Substitutions in a minibinder against a DUF4262 protein

The target was a DUF4262 domain-containing protein from Streptomycetaceae.

Target sequence: MANVREHGWHVVGVGGGNIPDWSFTVGLWHSYRIPEVAMFGLELQGLMHWVNAGATELRDGAATEPGTLLSGVVEGYQVQVQPVDVSWHRPLLGTAVGFYRQAPVPVVQLVWPDRDHRWPSDEQASPGCRAQPSLWLPVDEHPTGIWTEEAAEP

Starting minibinder: GMTRAEIEEGAAEVAIAFLRKSLDAETADGSPASVEARERLKRALQERMEELMRKAGWGFEVIRRR

Computed backbone of the complex, before any changes:
């Protein structure tokens, strides 16, 4: 990861298959002692852009407590910061696991709202918004579905 | 060429176009012509974002699942 040393972090996009795309950083904890950033369920290149924007916000001092709202990531919207339980690291964030090799590092998910600013917990939120994973729950506490099936891959 | 600030502004514009396109697809007319138009826009936005990321010297990697 030469880019981590030169640029402070690297952005991974995961696409293909019959599951929504996602993106995450590698190197924020190494370079700045801030959590890695992940985002799920939008167009892949958009996710990579917004994860990079989120990384910039965190580097510049944005708070990372659960429920923090960030306005500087997606123009016209807030995104919500939530922790990623360590049980998701290997199934979804393999490149970060390989980079750090030893201990789990902090990771946060940027949760995006629908067009009408509804969050995934709102029954009226759009299907795409509601399909985002709830990665603050351990894998074994998460509702069964495409994300827990992905995590169960041998 | 473009400054880093101009590249980043261009990338933000493309990302917003992606978001708008994704949200509009949930309510869009399903006709073949409408589907084709949305797919053309999607491909153009993907190409532009990749070009901007390369110009910015971003460290990035794309993993394709089977």
């Amino acid at each position: 990861m030469a880019n981590v040393r030169e640029h402070g972090w690297h952005v991974v996009g995961v696409g293909g298959g019959n599951i929504p795309d996602w993106s995450f950083t590698v190197g924020l904890w190494h370079s700045y002692r801030i959590p890695e950033v992940a985002m799920f369920g939008l167009e892949l290149q958009g996710l990579m852009h917004w994860v990079n924007a989120g990384a910039t916000e965190l580097r510049d001092g944005a708070a990372t407590e659960p429920g923090t709202l960030l306005s500087g990531v997606v123009e016209g919207y807030q995104v919500q910061v939530q922790p990623v339980d360590v049980s998701w690291h290997r199934p979804l964030l393999g490149t970060a696991v390989g980079f750090y090799r030893q201990a789990p590092v902090p990771v946060v998910q940027l949760v995006w709202p629908d067009r009408d600013h509804r969050w995934p917990s709102d029954e009226q939120a759009s299907p795409g918004c509601r399909a985002q994973p709830s990665l603050w729950l351990p894998v074994d506490e998460h509702p069964t579905g495409i994300w827990t099936e992905e995590a169960a891959e041998p | 060429g473009m400054t880093r600030a101009e590249i980043e502004e261009g990338a933000a514009e493309v990302a917003i176009a992606f978001l708008r396109k994704s949200l509009d697809a949930e309510t869009a007319d399903g006709s073949p012509a409408s589907v084709e138009a949305r797919e053309r826009l999607k491909r153009a936005l993907q190409e532009r974002m990749e070009e901007l990321m390369r110009k910015a010297g971003w460290g990035f990697e794309v993993i394709r699942r089977r």

All structures and outcomes here were predicted rather than measured, and real binding may differ.

1. The binder was changed by R66V, with no net effect on predicted binding. This replaced the charged arginine ending its C-terminal loop with a small hydrophobic residue. Neither version could be placed reliably on the target, and the starting design remained the parent, meaning the best design so far.

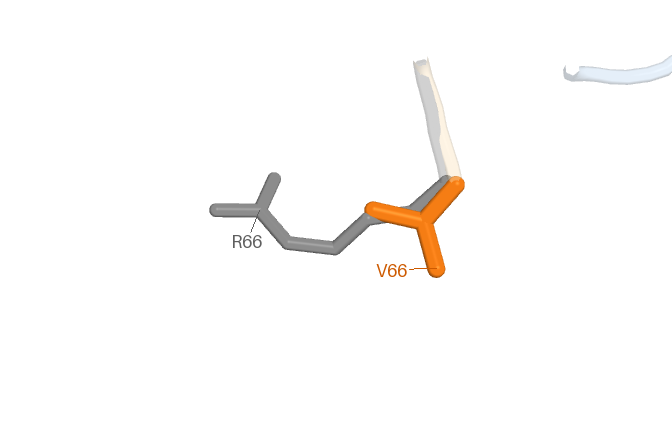
R66V, with the old side chain gray and the new one orange; target residues, blue when drawn, are out of range here. Throughout, dashed lines are the polar contacts of just the one model drawn; the discussion ignores those that don't recur across predictions.

2. Once R65I was in the sequence, predicted affinity was lower. The neighboring loop arginine had become isoleucine, but without a dependable binding arrangement for either version, contacts could not explain the loss. Arg65 stayed.

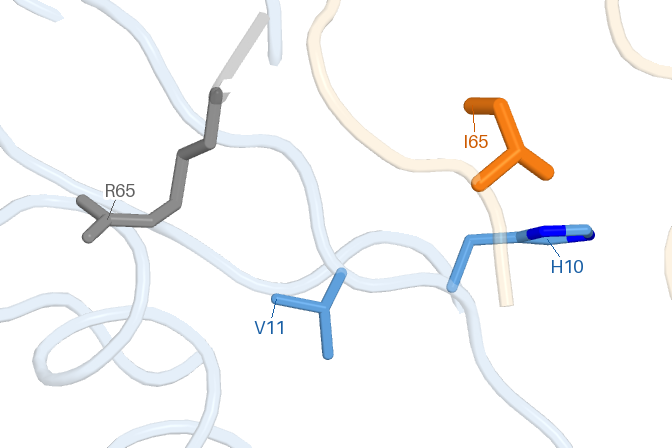
R65I, with the old binder laid onto the new pose near target His10 and Val11.

3. Set against the parent, E26K came out equivalent in predicted binding. Reversing this charge in the binder's first helix left its placement uncertain, and the substitution was dropped.

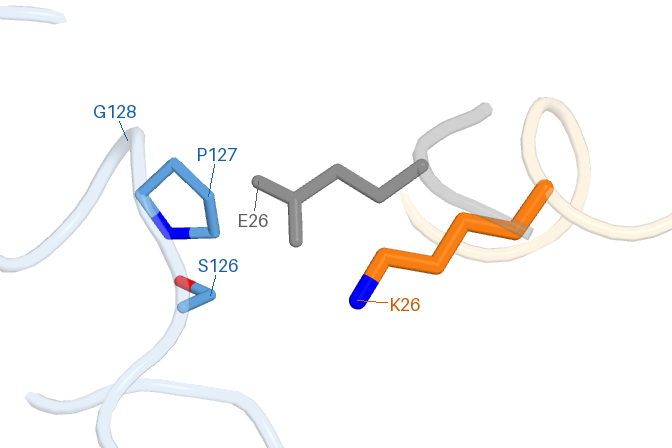
E26K beside target Ser126, Pro127 and Gly128.

4. When K42N was introduced, modelled binding held steady. A lysine in the binder's second helix became a shorter, neutral asparagine, again with no trustworthy contacts to compare. The parent stood.

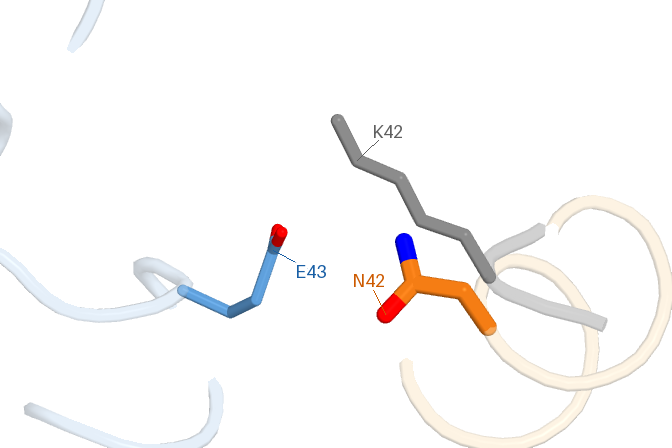
K42N beside target Glu43.

5. The binder was changed by E26L, and predicted binding was impaired. This first-helix position had tolerated lysine, so it may prefer a polar side chain, although neither parent nor candidate docked clearly enough to show why. Glu26 stayed.

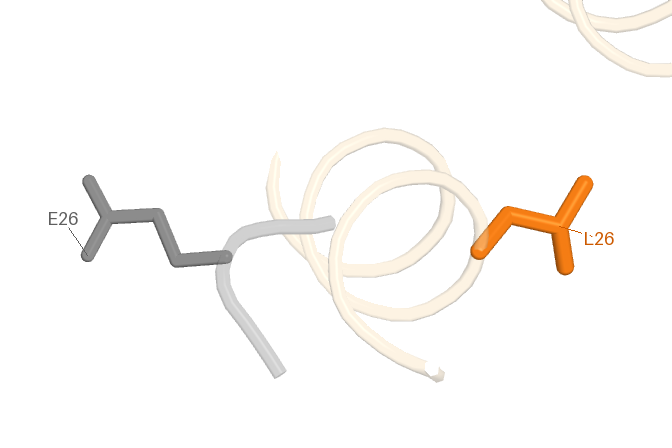
E26L, with the old binder laid onto the new pose and no target residue close enough to draw.

6. Once G59S was in the sequence, predicted affinity was higher. The previously unsettled binder now had a defined position. Its strand residue Ser59 rested against target Asn3 and His10, hydrogen-bonded to His10, and paired backbone to backbone with target Val11. Serine is less flexible than glycine and better suited to strands, which may have steadied that pairing. This candidate became the parent.

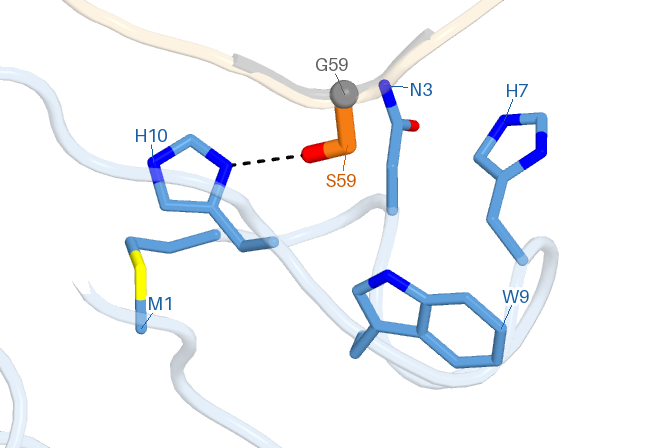
G59S among target residues including Asn3, Trp9 and His10.

7. Compared with that parent, K42R was predicted to bind equally well. Arginine still touched target Glu43 but lacked the lysine's salt bridge, while binder Leu23 gained a backbone hydrogen bond to target Arg115. These changes may have offset each other, and Lys42 was retained.

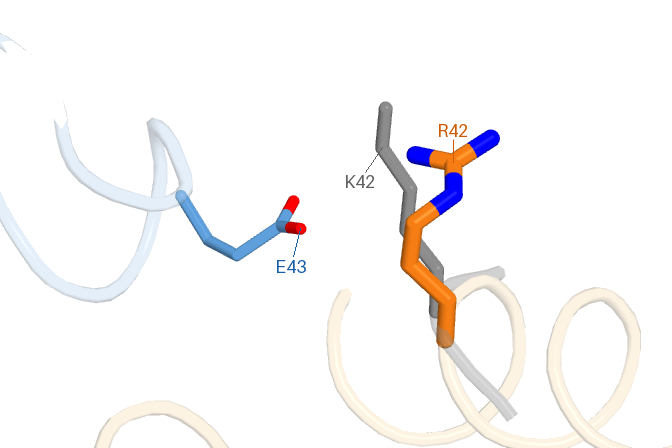
K42R beside target Glu43.

8. When R64V was introduced, modelled binding declined. Arg64, in the binder's strand, had only grazed target Gly15, Gly16, Leu44 and Gln45, yet with valine the binder could no longer be placed reliably. Such light contacts did not explain the loss. The arginine stayed.

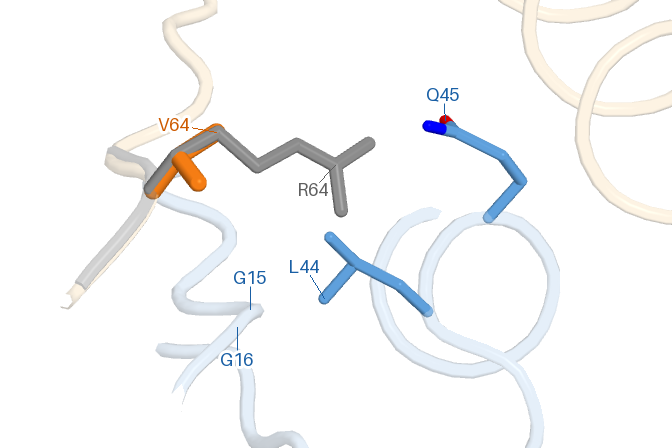
R64V near target Gly15, Gly16, Leu44 and Gln45.

9. The binder was changed by F18L, and predicted binding was enhanced. In its first helix, phenylalanine had lain against target Glu43, Gln45 and Gly46; leucine kept the first two contacts. Binder Glu26 gained a hydrogen bond to the backbone of target Gly128, and binder Gln46 one to target Glu43, although binder Lys21 lost its salt bridge to that glutamate. The smaller side chain may have let the helices settle better. F18L was carried forward.

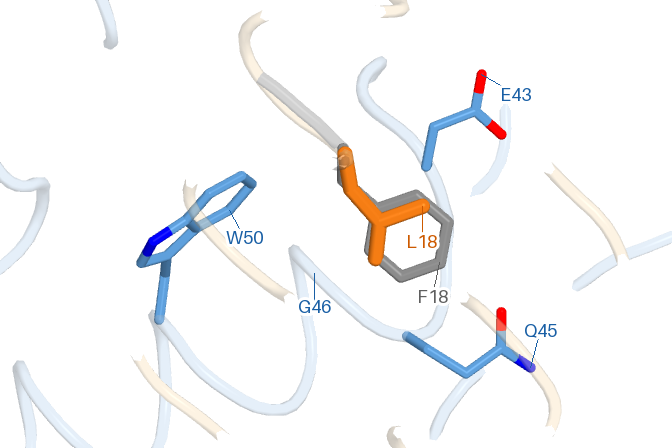
F18L near target Glu43, Gln45, Gly46 and Trp50.

10. Once I16R was in the sequence, computed affinity was higher. Isoleucine in the binder's first helix had touched target Glu75 without complementing its charge. Arginine kept the contact and added a salt bridge, which probably outweighed the loss of the bridge between binder Lys42 and target Glu43. I16R joined the parent.

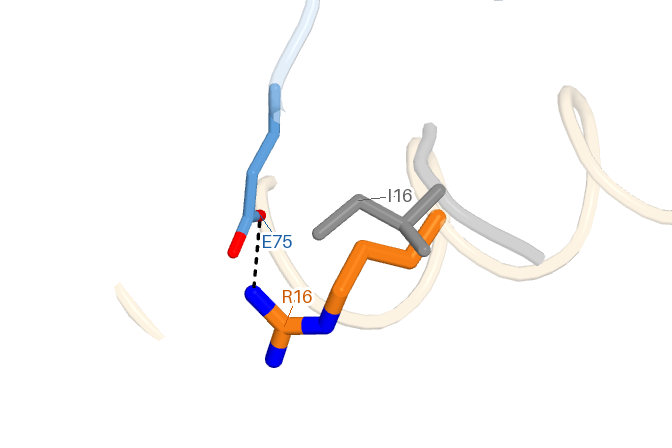
I16R beside target Glu75.

11. Set against the parent, K21W was far better in predicted binding. Lys21, in the binder's first helix, no longer had a lasting target contact, whereas tryptophan lay against target Glu43. Next door, binder Ser22 now touched target Leu42 and hydrogen-bonded to the backbone of target Glu43. Binder Glu26 also reached target Ser126, while binder Leu23 left target Tyr77. The broad ring may have seated this stretch of helix against the target's loop. This candidate became the parent.

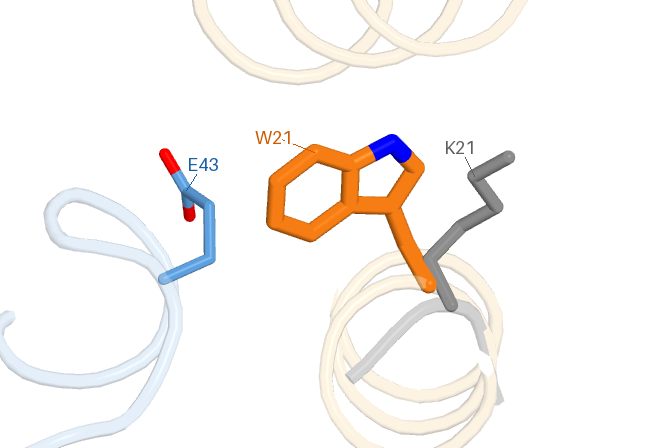
K21W beside target Glu43.

12. When W58M was introduced, modelled binding held steady. Tryptophan in the loop before the binder's strand had covered target Val11, Met48, His49 and Asn52. Methionine reached all but His49, and binder Ser59 lost its backbone hydrogen bond to target His10. A flexible hydrophobic side chain apparently sufficed, but offered no advantage, so Trp58 stayed.

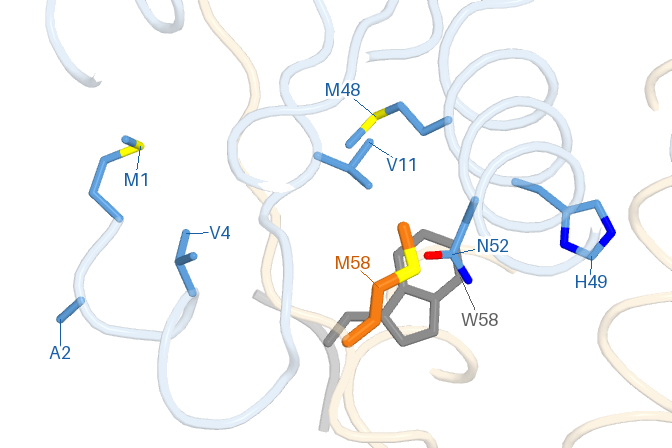
W58M among target residues including Val11, Met48, His49 and Asn52.

13. The binder was changed by Q46Y, and predicted binding was severely impaired. Glutamine in its second helix had hydrogen-bonded to target Glu43 and Gln45. Tyrosine still touched both and added packing and a hydrogen bond at target Leu44, but lost the bond to Gln45. Although binder Lys42 regained its salt bridge, binder Leu18 lost contact with target Glu43, and binder Ser22 lost its hold on target Leu42 and the Glu43 backbone. The bulky ring probably displaced the first helix. Gln46 was retained.

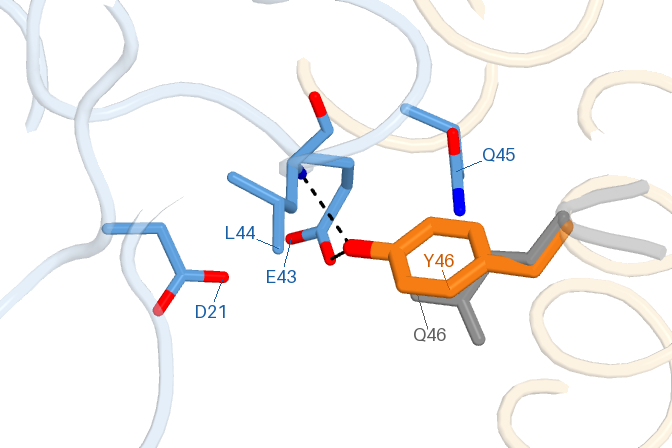
Q46Y near target Asp21, Glu43, Leu44 and Gln45.

14. Once R4I was in the sequence, predicted affinity was essentially unchanged. Neither side chain, early in the binder's first helix, made a persistent target contact, which probably explained the indifference to charge. The parent stood.

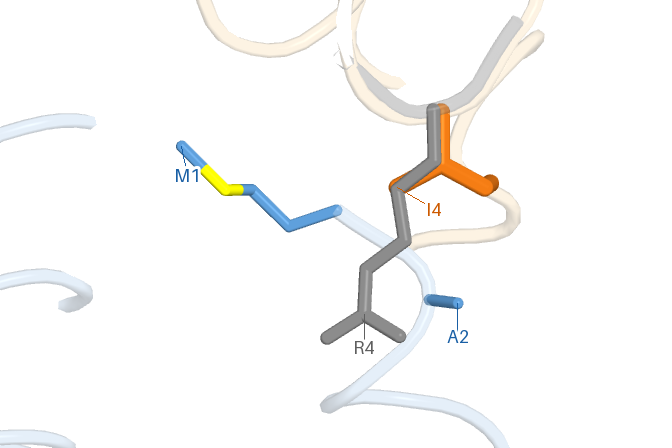
R4I near target Met1 and Ala2.

15. Compared with the parent, E8D came out equivalent in computed binding. One turn further along the same helix, neither glutamate nor the shorter aspartate engaged the target consistently. The substitution was dropped.

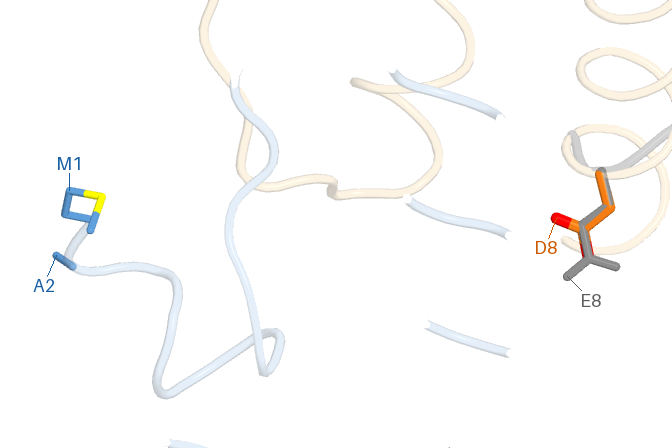
E8D near target Met1 and Ala2.

16. When F60Y was introduced, modelled binding held steady. Either aromatic ring on the binder's strand sat against target Val11 and Met48. Binder Gln46 and Glu50 lost their hydrogen bonds to target Gln45, and Glu50 its packing there, suggesting that these interactions were dispensable. Phe60 stayed.

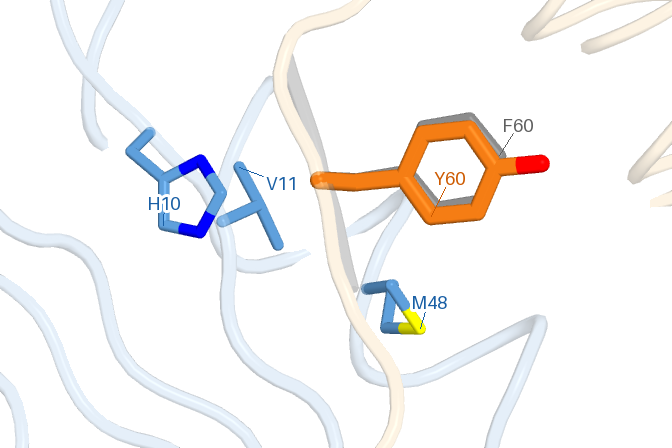
F60Y near target His10, Val11 and Met48.

17. The binder was changed by F60V, with no net effect on predicted binding. Valine kept contact with target Met48 but not Val11. Binder Trp58 lost both, and binder Gln46 lost its hydrogen bond to target Gln45. Valine's preference for strands may have compensated, but the contacts alone did not explain the tolerance. The parent stood.

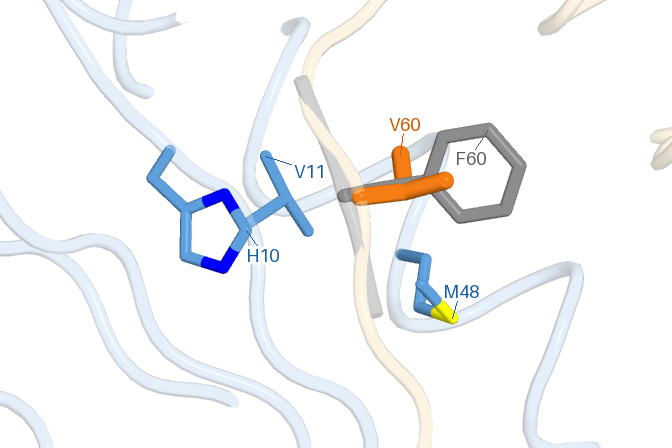
F60V near target His10, Val11 and Met48.

18. Once V62I was in the sequence, expected affinity was about the same. Both branched side chains reached from the binder's strand to target Met48, and the extra carbon found no new partner. Val62 was retained.

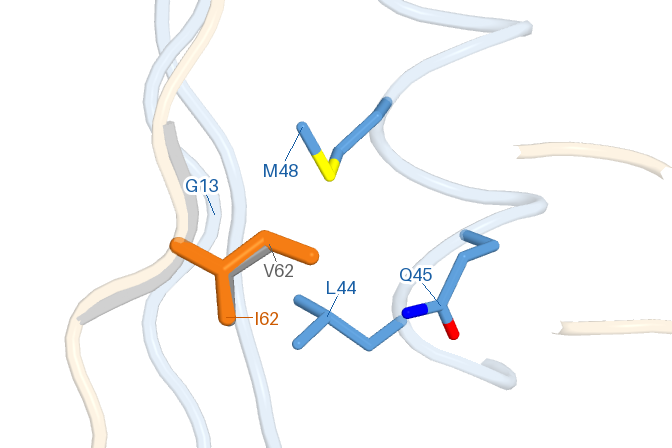
V62I near target Gly13, Leu44, Gln45 and Met48.

The best design overall carried I16R/F18L/K21W/G59S. It was predicted to bind far better than the starting design, with a confidently modelled interface.

Its sequence: GMTRAEIEEGAAEVARALLRWSLDAETADGSPASVEARERLKRALQERMEELMRKAGWSFEVIRRR

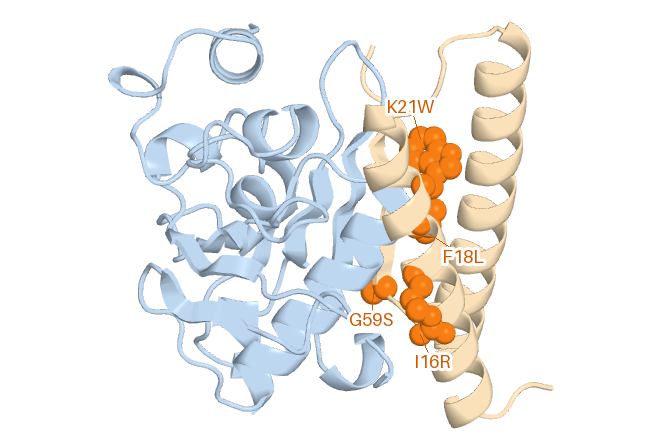
The whole final complex, with the target pale blue, the binder pale orange and the I16R/F18L/K21W/G59S side chains as orange spheres.

So what did this target want? The predictions favored a binder strand whose backbone, at positions 59, 61, 63 and the adjoining 65, paired with target Val11, Gly13 and Gly15. Serine was preferred to glycine at 59. Alongside, hydrophobic binder residues 53, 58, 60 and 62 gathered around target Met48, with some freedom of size at the last three.

On the binder's first helix, the predictions favored a positive charge at 16 facing target Glu75, leucine over phenylalanine at 18, and especially tryptophan at 21 against target Glu43. Binder Ala15 and Leu19 met target Trp50, Ser22 bonded to the target's backbone, and Asp24 paired with target Arg115, though these binder positions were never varied. On the second helix, glutamine at 46 suited target Glu43 and Gln45. Salt bridges to Glu43 seemed less valuable than a good fit around it.

The predictions argued against a bulky tyrosine at binder position 46 and against trading Arg64 or Arg65 for branched hydrophobic residues; in the final model, Arg65 formed a salt bridge with target Glu150. Leucine at 26 was also disfavored, although that result, like the one at 65, came from designs whose placement was uncertain.